The starting design is a 65-residue minibinder set against a UTRA domain-containing protein from Streptomyces. It lays two helices and their connecting loop on the target, while its third strand pairs, backbone to backbone, with a target strand.

Target sequence: AGRVPHQEIRVQMVRLAAEEAEHLGVPANDPATQRHCLRSVDGTPLSTQSTLYPEWLVDAHPRLRDPDDIPEGTTRYLADRGVHQIGTRDRLRARMPTPEETQLLQLGAGGVAVLHWVRIGYSDTRPVRCTDTVLRGDLNELNFDLGDLSALGDKEHLS

Starting design: MSVEVVIELKDGELRVFFLDPDGKEISVDSENQKKLAKEMLDQLDGIEEIIARSGKDARVSLKIF

This is the structural model for those sequences.
Amino acid sequence: AGRVPHQEIRVQMVRLAAEEAEHLGVPANDPATQRHCLRSVDGTPLSTQSTLYPEWLVDAHPRLRDPDDIPEGTTRYLADRGVHQIGTRDRLRARMPTPEETQLLQLGAGGVAVLHWVRIGYSDTRPVRCTDTVLRGDLNELNFDLGDLSALGDKEHLS
Amino acid sequence: MSVEVVIELKDGELRVFFLDPDGKEISVDSENQKKLAKEMLDQLDGIEEIIARSGKDARVSLKIF
């Protein structure tokens, strides 16, 4: 509908802080590959998203080091190669942005909260990635309908 | 004008679709629409694959303004 998307991807090797390493089930200060993305529509930033992949995974799947976009997305890319994420653990917290987030997301003089979303993706044996997403709270809305709602009948539909 | 991506697993069928501000389904036909769709799905960080694999009914959506 005439909305113009844009994203910037950067990839680098990083050393994991203690909390990041704990999320990934590896020792603190282990190396990892960070894929960072700044996403915008019509020139307005919507979000940043930074995923950390442990070195053992990236050594087996070196495409993750390449800054070119992965068209099918990293989750599908890895699933096609036998790394299936069977579940996630997610933390979502509203907070005021950091100065860096204010600059990156063009939040101006304040009063706009962000949604800080941390996701740990798990294979059947171990965590395989940790994704840190920061969403502009004024431009993004998440909705969850969980459980079997079929017993409510057709009279309750969200619009 | 808002756009919403919806991921829904119901009775074993996975659907991914996009809604306009009036709640009407949008066709994803142009190159620009395909890029926007991918960008919105990427913000959900691959959740559609995880939902599909779980086999459990769920509906998750992201609306951007």
């Amino acid at each position: 509908a005439g909305r113009v998307p844009h994203q910037e991807i950067r990839v680098q090797m990083v050393r994991l802080a203690a909390e990041e390493a704990e999320h990934l089930g590896v020792p603190a200060n282990d190396p990892a590959t960070q894929r960072h993305c700044l996403r915008s529509v019509d020139g307005t930033p919507l979000s940043t998203q930074s995923t950390l992949y442990p070195e053992w995974l990236v050594d087996a799947h070196p495409r993750l080091r390449d800054p070119d976009d992965i068209p099918e997305g990293t989750t599908r890319y890895l699933a096609d190669r036998g790394v299936h994420q069977i579940g996630t653990r997610d933390r979502l917290r509203a907070r005021m942005p950091t100065p860096e987030e204010t600059q990156l997301l063009q939040l101006g003089a304040g009063g706009v909260a962000v949604l800080h979303w941390v996701r740990i993706g798990y294979s059947d044996t171990r965590p395989v990635r940790c994704t840190d997403t920061v969403l502009r709270g004024d431009l993004n809305e998440l909705n969850f309908d969980l459980g079997d709602l079929s017993a409510l009948g057709d009279k309750e539909h969200l619009s | 004008m808002s756009v919403e991506v919806v991921i829904e697993l119901k009775d074993g069928e996975l659907r991914v679709f996009f809604l306009d501000p009036d709640g009407k389904e949008i066709s994803v036909d142009s190159e620009n629409q395909k890029k926007l769709a991918k960008e919105m799905l990427d913000q959900l960080d691959g959740i559609e694959e995880i939902i599909a694999r779980s086999g459990k009914d769920a509906r998750v959506s992201l609306k951007i303004f």

The binder's first helix runs from the target's P5 to its W117, the loop residue D45 forms salt bridges with the target's R119 and R129, and the third strand follows the target from L139 to D145. All structures and changes in binding here come from a computational model that judges predicted interfaces, with nothing measured. Each new design is compared with the parent, the best design so far.

What does E39→M do in the first helix? The binder's glutamate packs against the target's P5 and R39 and hydrogen-bonds to the backbone of its H6. The substitution is expected to enhance affinity, and this design becomes the parent. Methionine loses the hydrogen bond but keeps the packing, so a flexible nonpolar chain probably suits the proline ring and arginine stem better than a partly buried charge does.

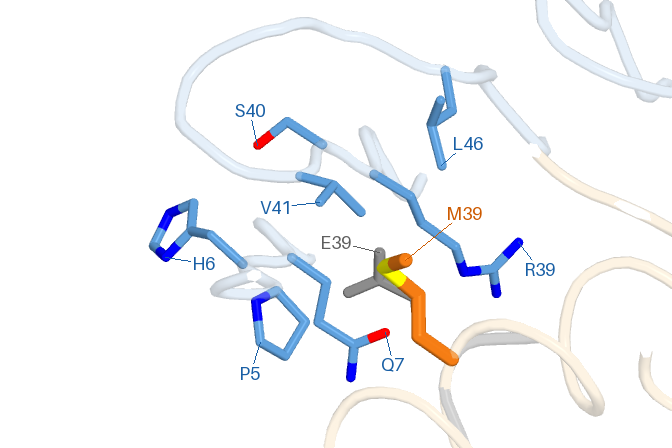
E39→M beside the target's P5, H6 and R39, with the old side chain gray, the new one orange and target residues blue. Throughout, dashed lines are the polar contacts of just the one model drawn; a bond that most other predictions lack is treated as absent in the text.

How do K35→Y and K63→G fare together? The binder's K35 grazes the target's P5, while K63 makes a backbone hydrogen bond and a salt bridge with the target's E141. The design ranks about level with the parent, which stays. Tyrosine packs along the target's P5, H6 and Q7, and glycine retains only the backbone bond. A gain may offset a loss, or neither may matter much.

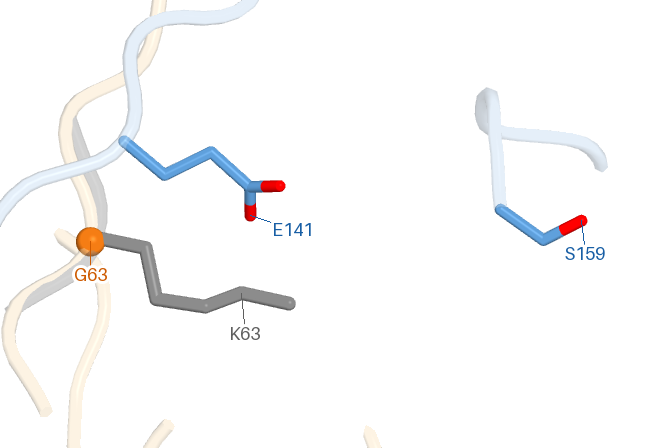
K63→G with the target's E141 and S159.

What follows from Q43→N? This first-helix glutamine hydrogen-bonds to the target's S47 and N140, and through its backbone to the target's Q49. Predicted affinity is essentially unchanged, so the parent is kept. The shorter amide bonds to the target's R39 and S47, apparently exchanging one workable polar arrangement for another.

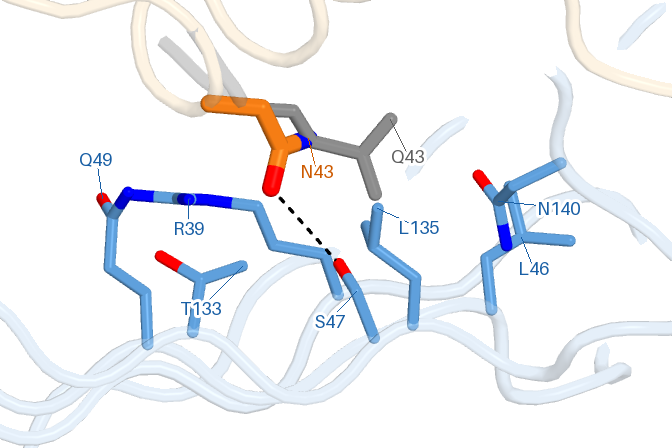
Q43→N among the target's R39, S47, Q49 and N140.

What about L36→G with D57→S? In the first helix, L36 rests on the target's P5, and the loop residue D57 just brushes the target's G147. The ranking holds steady and neither substitution is retained. Glycine gives up most of the proline contact, while serine gains a backbone bond to the target's G147 and packs against its D148. These effects could cancel.

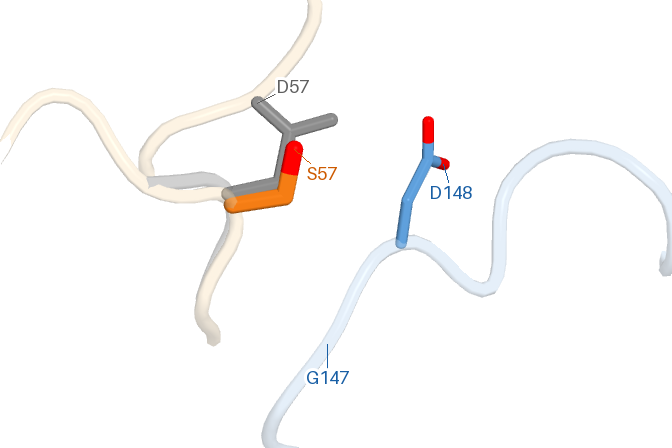
D57→S near the target's G147 and D148.

How does the binder respond to I50→A and L62→V? I50, in the second helix, packs against the target's Q85 and T88, and L62, in the third strand, against the target's L142. No real change in affinity is expected, and the parent stands. Alanine has no lasting contact, but valine still reaches the target's L142. This suggests that bulk at binder position 50 is dispensable.

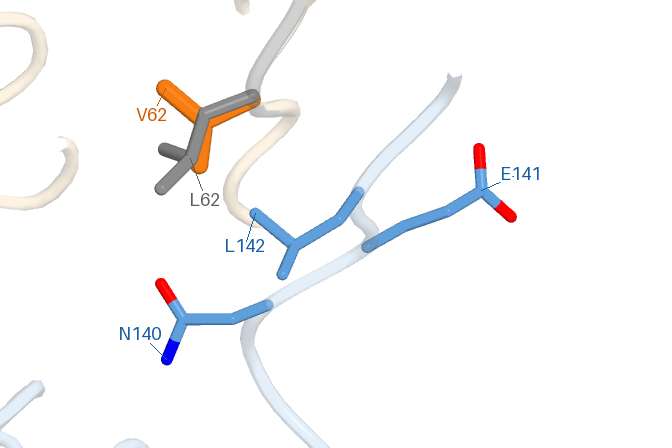
L62→V next to the target's L142.

What is the effect of D57→N, L62→A and F65→I? The binder's D57 skims the target's G147, and L62 leans on the target's L142. The terminal F65 packs on the target's L139 and E141, with backbone bonds to its R3 and L139. This design ranks worse and is dropped. Asparagine and alanine make only glancing contacts, and isoleucine holds on to the target's L139 alone. Thinner packing along the strand is a plausible cause, though no single substitution can be blamed.

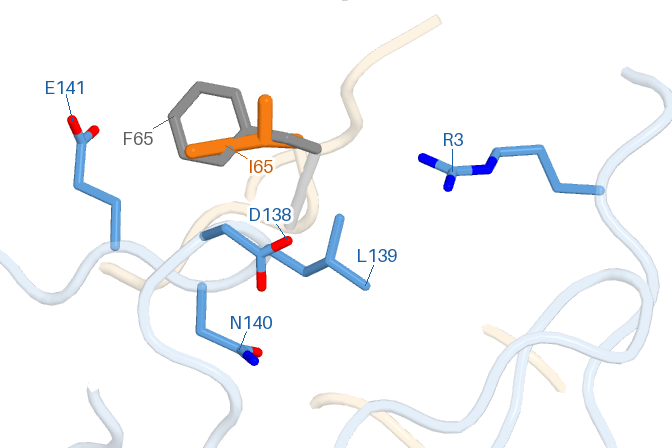
F65→I with the target's R3, L139 and E141.

What happens with L44→D, I47→R and R59→S? The binder's L44 packs on the target's W117 and bonds through its backbone to the target's R119, which I47 also touches. R59 pairs with the target's D145 and hydrogen-bonds to its H157. The combination is expected to reduce affinity greatly and is discarded. The model cannot place this binder reliably, so no new contacts can be read. A charge against tryptophan, or one arginine beside another, could be responsible.

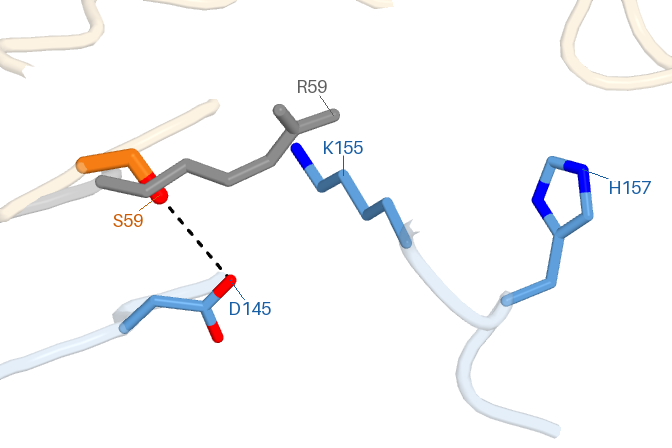
R59→S with the target's D145, K155 and H157.

What does N32→D do by itself? This first-helix asparagine hydrogen-bonds to the backbone of the target's R3. The design ranks much like the parent and does not replace it. Aspartate lies against the target's P5 instead, suggesting that the original bond contributes little.

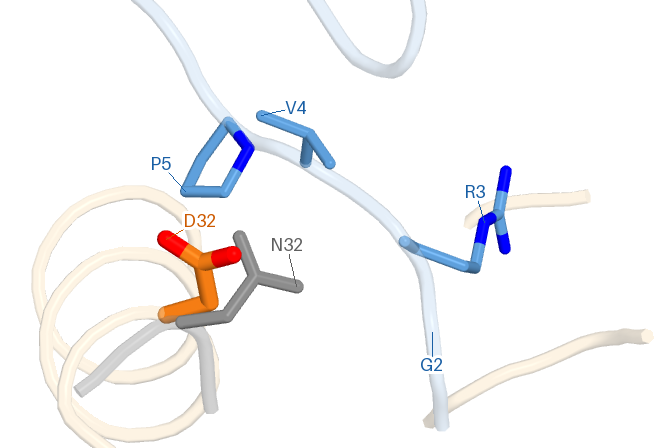
N32→D near the target's R3, V4 and P5.

And G46→T, in the loop between the helices? The binder's glycine makes only faint contact with the target's T75. Expected affinity stays about where it was, and glycine remains. Threonine packs against the target's T75 and Q85, but the binder's D42 and D45 lose backbone bonds to the target. The added packing may come at the cost of loop geometry.

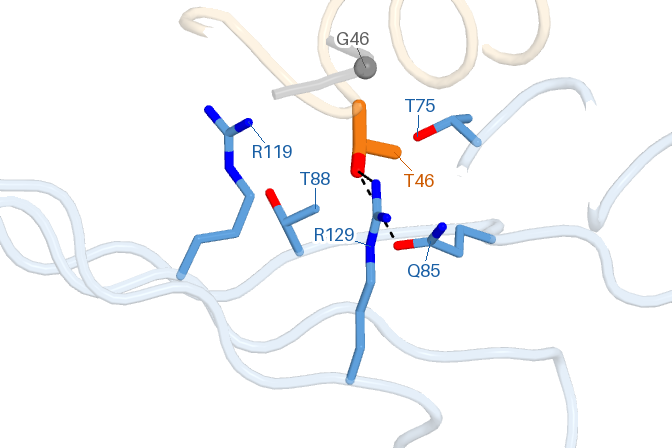
G46→T among the target's T75, Q85, R119 and R129.

What comes of F65→Y? The binder's phenylalanine covers the target's L139 and E141 at the end of the paired strand. The two designs rank about equally, leaving the parent in place. Tyrosine keeps its hold on the target's L139 and hydrogen-bonds to its E141, while the binder's K63 loses its salt bridge to that glutamate. One polar partner may simply replace another.

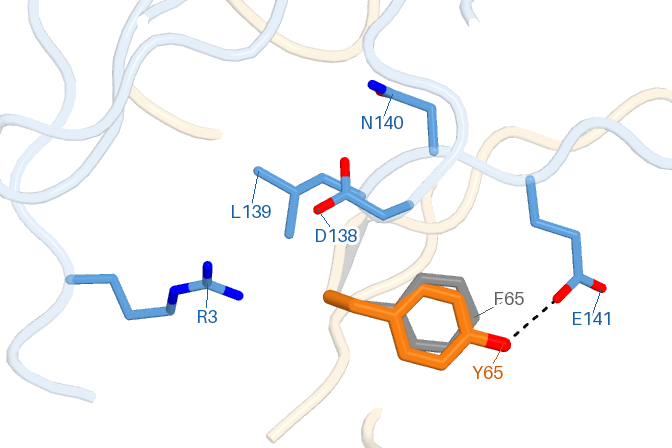
F65→Y beside the target's L139 and E141.

How does I50→V compare? The binder's isoleucine sits against the target's Q85 and T88. The substitution is expected to leave affinity much the same and is not carried forward. Valine packs on the target's Q85 and G87, again suggesting that nonpolar size matters little here.

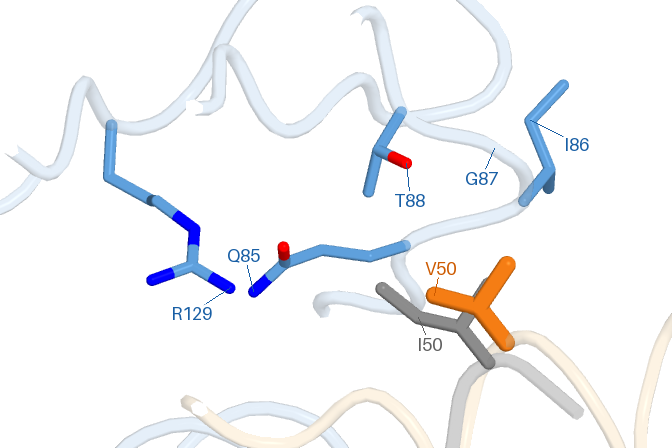
I50→V with the target's Q85, G87 and T88.

What does L44→D do alone? This leucine closes the first helix, lying on the target's W117 with a backbone bond to the target's R119. The design ranks worse, so leucine stays. Aspartate keeps the backbone bond but loses the tryptophan packing, and the binder's D42, D45 and I47 also shed contacts. A small charged group is probably a poor partner for the aromatic ring. The drop is smaller than with the earlier triple substitution, so I47→R, R59→S or both likely added to that loss.

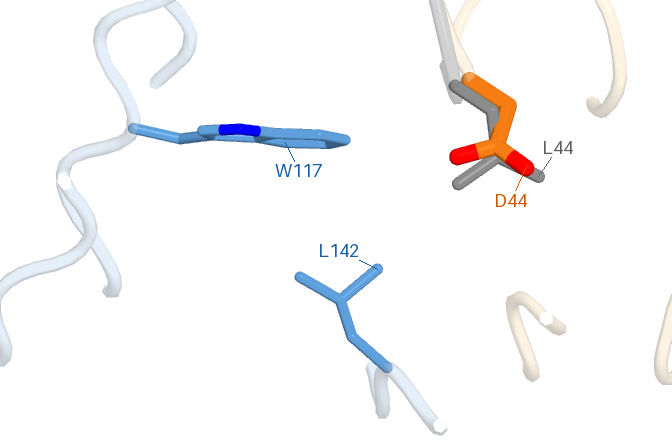
L44→D with the target's W117 and L142.

What results from L19→I, E49→Q and F65→H? The binder's L19, in the second strand, grazes the target's H157. E49, in the second helix, packs on the target's T75 and forms a salt bridge with its R76, while F65 covers the target's L139 and E141. The ranking hardly moves, and the parent continues. Isoleucine makes no stable contact, glutamine keeps the packing without the salt bridge, and histidine packs on the target's L139 and bonds to its E141. The lost charge pair seems nonessential.

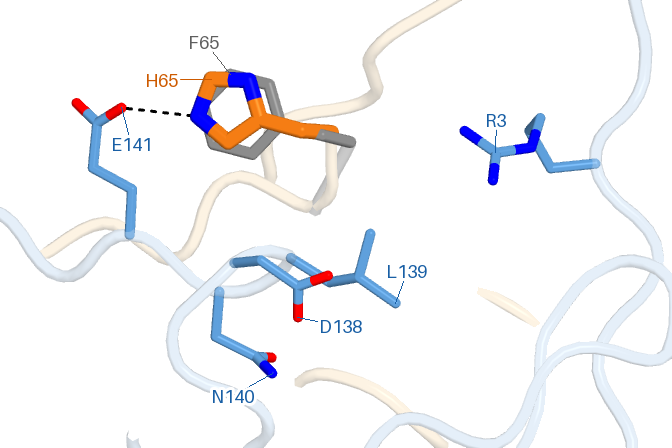
F65→H near the target's L139 and E141.

How do Q43→T and I50→N act together? The binder's Q43 bonds to the target's S47, Q49 and N140, and I50 packs on the target's Q85 and T88. The pair is expected to enhance affinity, giving a new parent. Threonine hydrogen-bonds to the target's R39 and keeps the backbone bond to its Q49, while asparagine bonds to the target's R119. The binder's I47 now packs on the target's W117. Short polar groups may suit these arginines, but Q43→N also reached the target's R39 without benefit, and neither new substitution is tested alone.

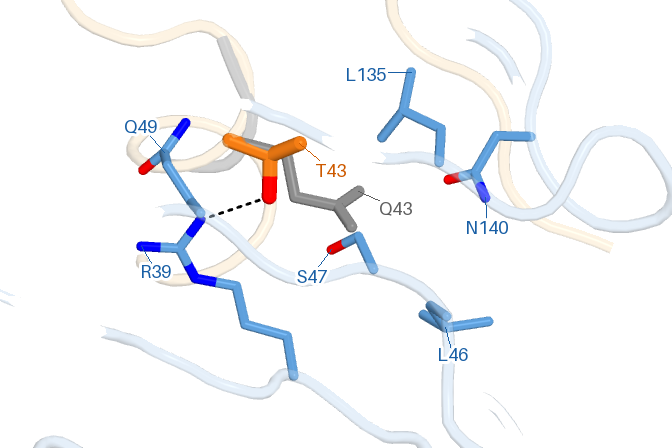
Q43→T among the target's R39, S47, Q49 and N140.

What does S2→Y do near the binder's N-terminus? The serine only brushes the target's R3. Predicted affinity shows no clear shift, so serine is kept. Tyrosine makes the same faint contact, and its ring apparently finds nothing to pack against.

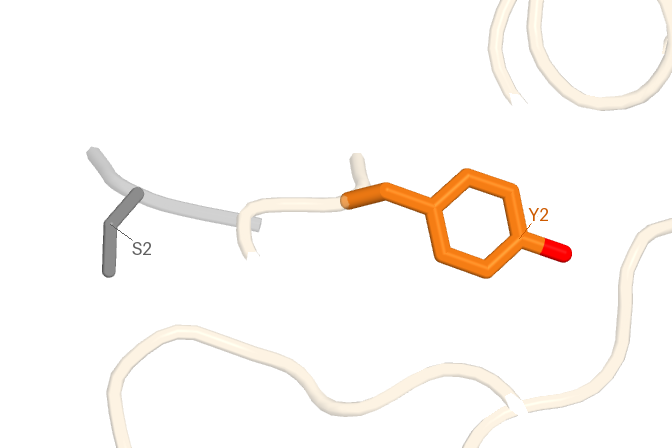
S2→Y, with the old binder laid onto the new pose and no target residue near enough to draw.

What about D57→N, K63→I and F65→M? In this parent, D57 has a backbone bond to the target's G147 and sits near the like-charged D148. The binder's K63 and F65 both pack on the target's E141, with backbone bonds to its E141 and L139 respectively. The design ranks alongside the parent and is set aside. Asparagine hydrogen-bonds to the target's D148, isoleucine still packs on its E141, and methionine rests on its L139. The backbone bonds all persist, which may explain the tolerance.

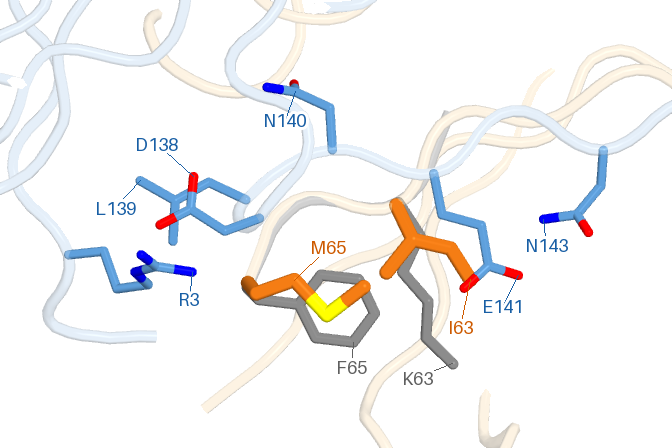
F65→M and K63→I with the target's L139, E141 and N143.

What is the effect of F18→L, N32→D and I47→T? The binder's F18, in the second strand, has no regular target contact. N32 now rests on the target's P5, and I47, in the second helix, on the target's W117. This design ranks better and takes over as parent. Leucine stays off the interface and aspartate still packs on the proline. Threonine hydrogen-bonds to the target's R119, the binder's N50 switches to the target's Q85, and the backbones of L44 and G46 gain bonds to the target. Since N32→D alone was neutral in an earlier parent, this polar network is a plausible explanation, though I47→T is never isolated.

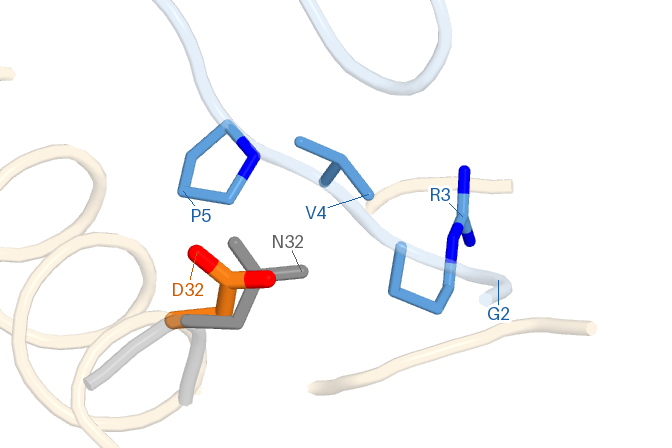
N32→D beside the target's R3, V4 and P5.

How do K10→V and K35→A fare? The binder's K10, in the first strand, forms a salt bridge with the target's D154, and K35 skims the target's P5. Affinity is expected to remain similar, so both lysines stay. Valine packs on the target's L149, while alanine still only grazes the proline. Nonpolar contact may make up for the lost salt bridge.

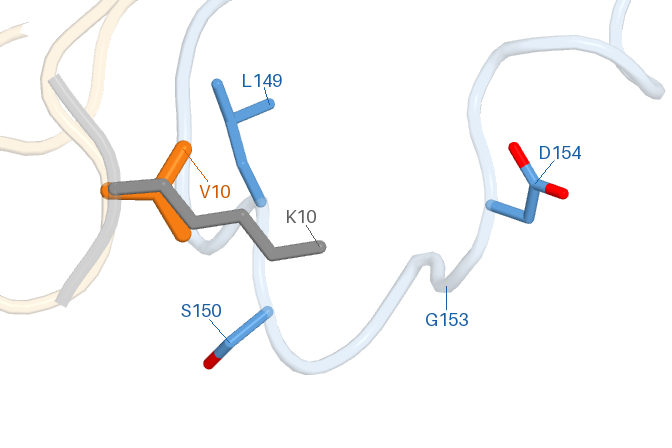
K10→V with the target's L149, S150 and D154.

The best design overall carries F18→L, N32→D, E39→M, Q43→T, I47→T and I50→N. It ranks far better than the start, and its interface is predicted with confidence.

Final design: MSVEVVIELKDGELRVFLLDPDGKEISVDSEDQKKLAKMMLDTLDGTEENIARSGKDARVSLKIF

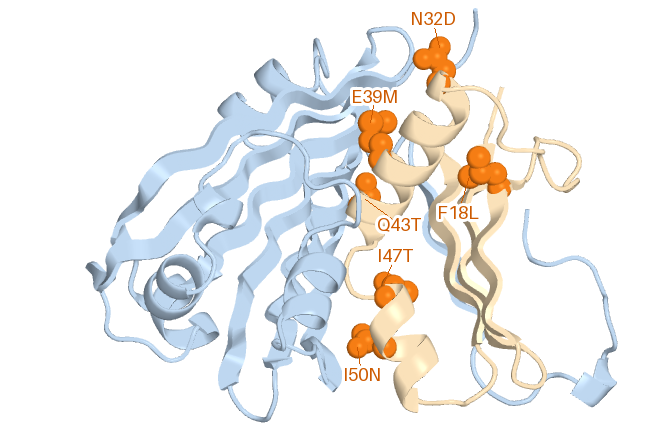
The whole final complex, with the target pale blue, the binder pale orange and side chains that differ from the start as orange spheres.

For this target, the predictions favor nonpolar anchors surrounded by short polar side chains. The clearest cases, each tested alone, are methionine over glutamate at binder position 39, against the target's P5 and R39, and leucine over aspartate at 44, against the target's W117. With less certainty, they favor the binder's T43 facing the target's R39, T47 facing its R119, and N50 facing its Q85 and T88. The binder's D45 keeps a salt bridge to the target's R129, though it is never varied.

The favored designs also preserve backbone pairing from binder positions 59 to 65, with V60, L62 and I64 packing on the target's F144, L142 and L46. Position 62 accepts valine, while 63 and 65 tolerate varied side chains. The predictions argue against aspartate at 44 and, more tentatively, against alanine at 62 or arginine at 47, both seen only in combinations. Added contacts at the edges of the interface bring little expected gain.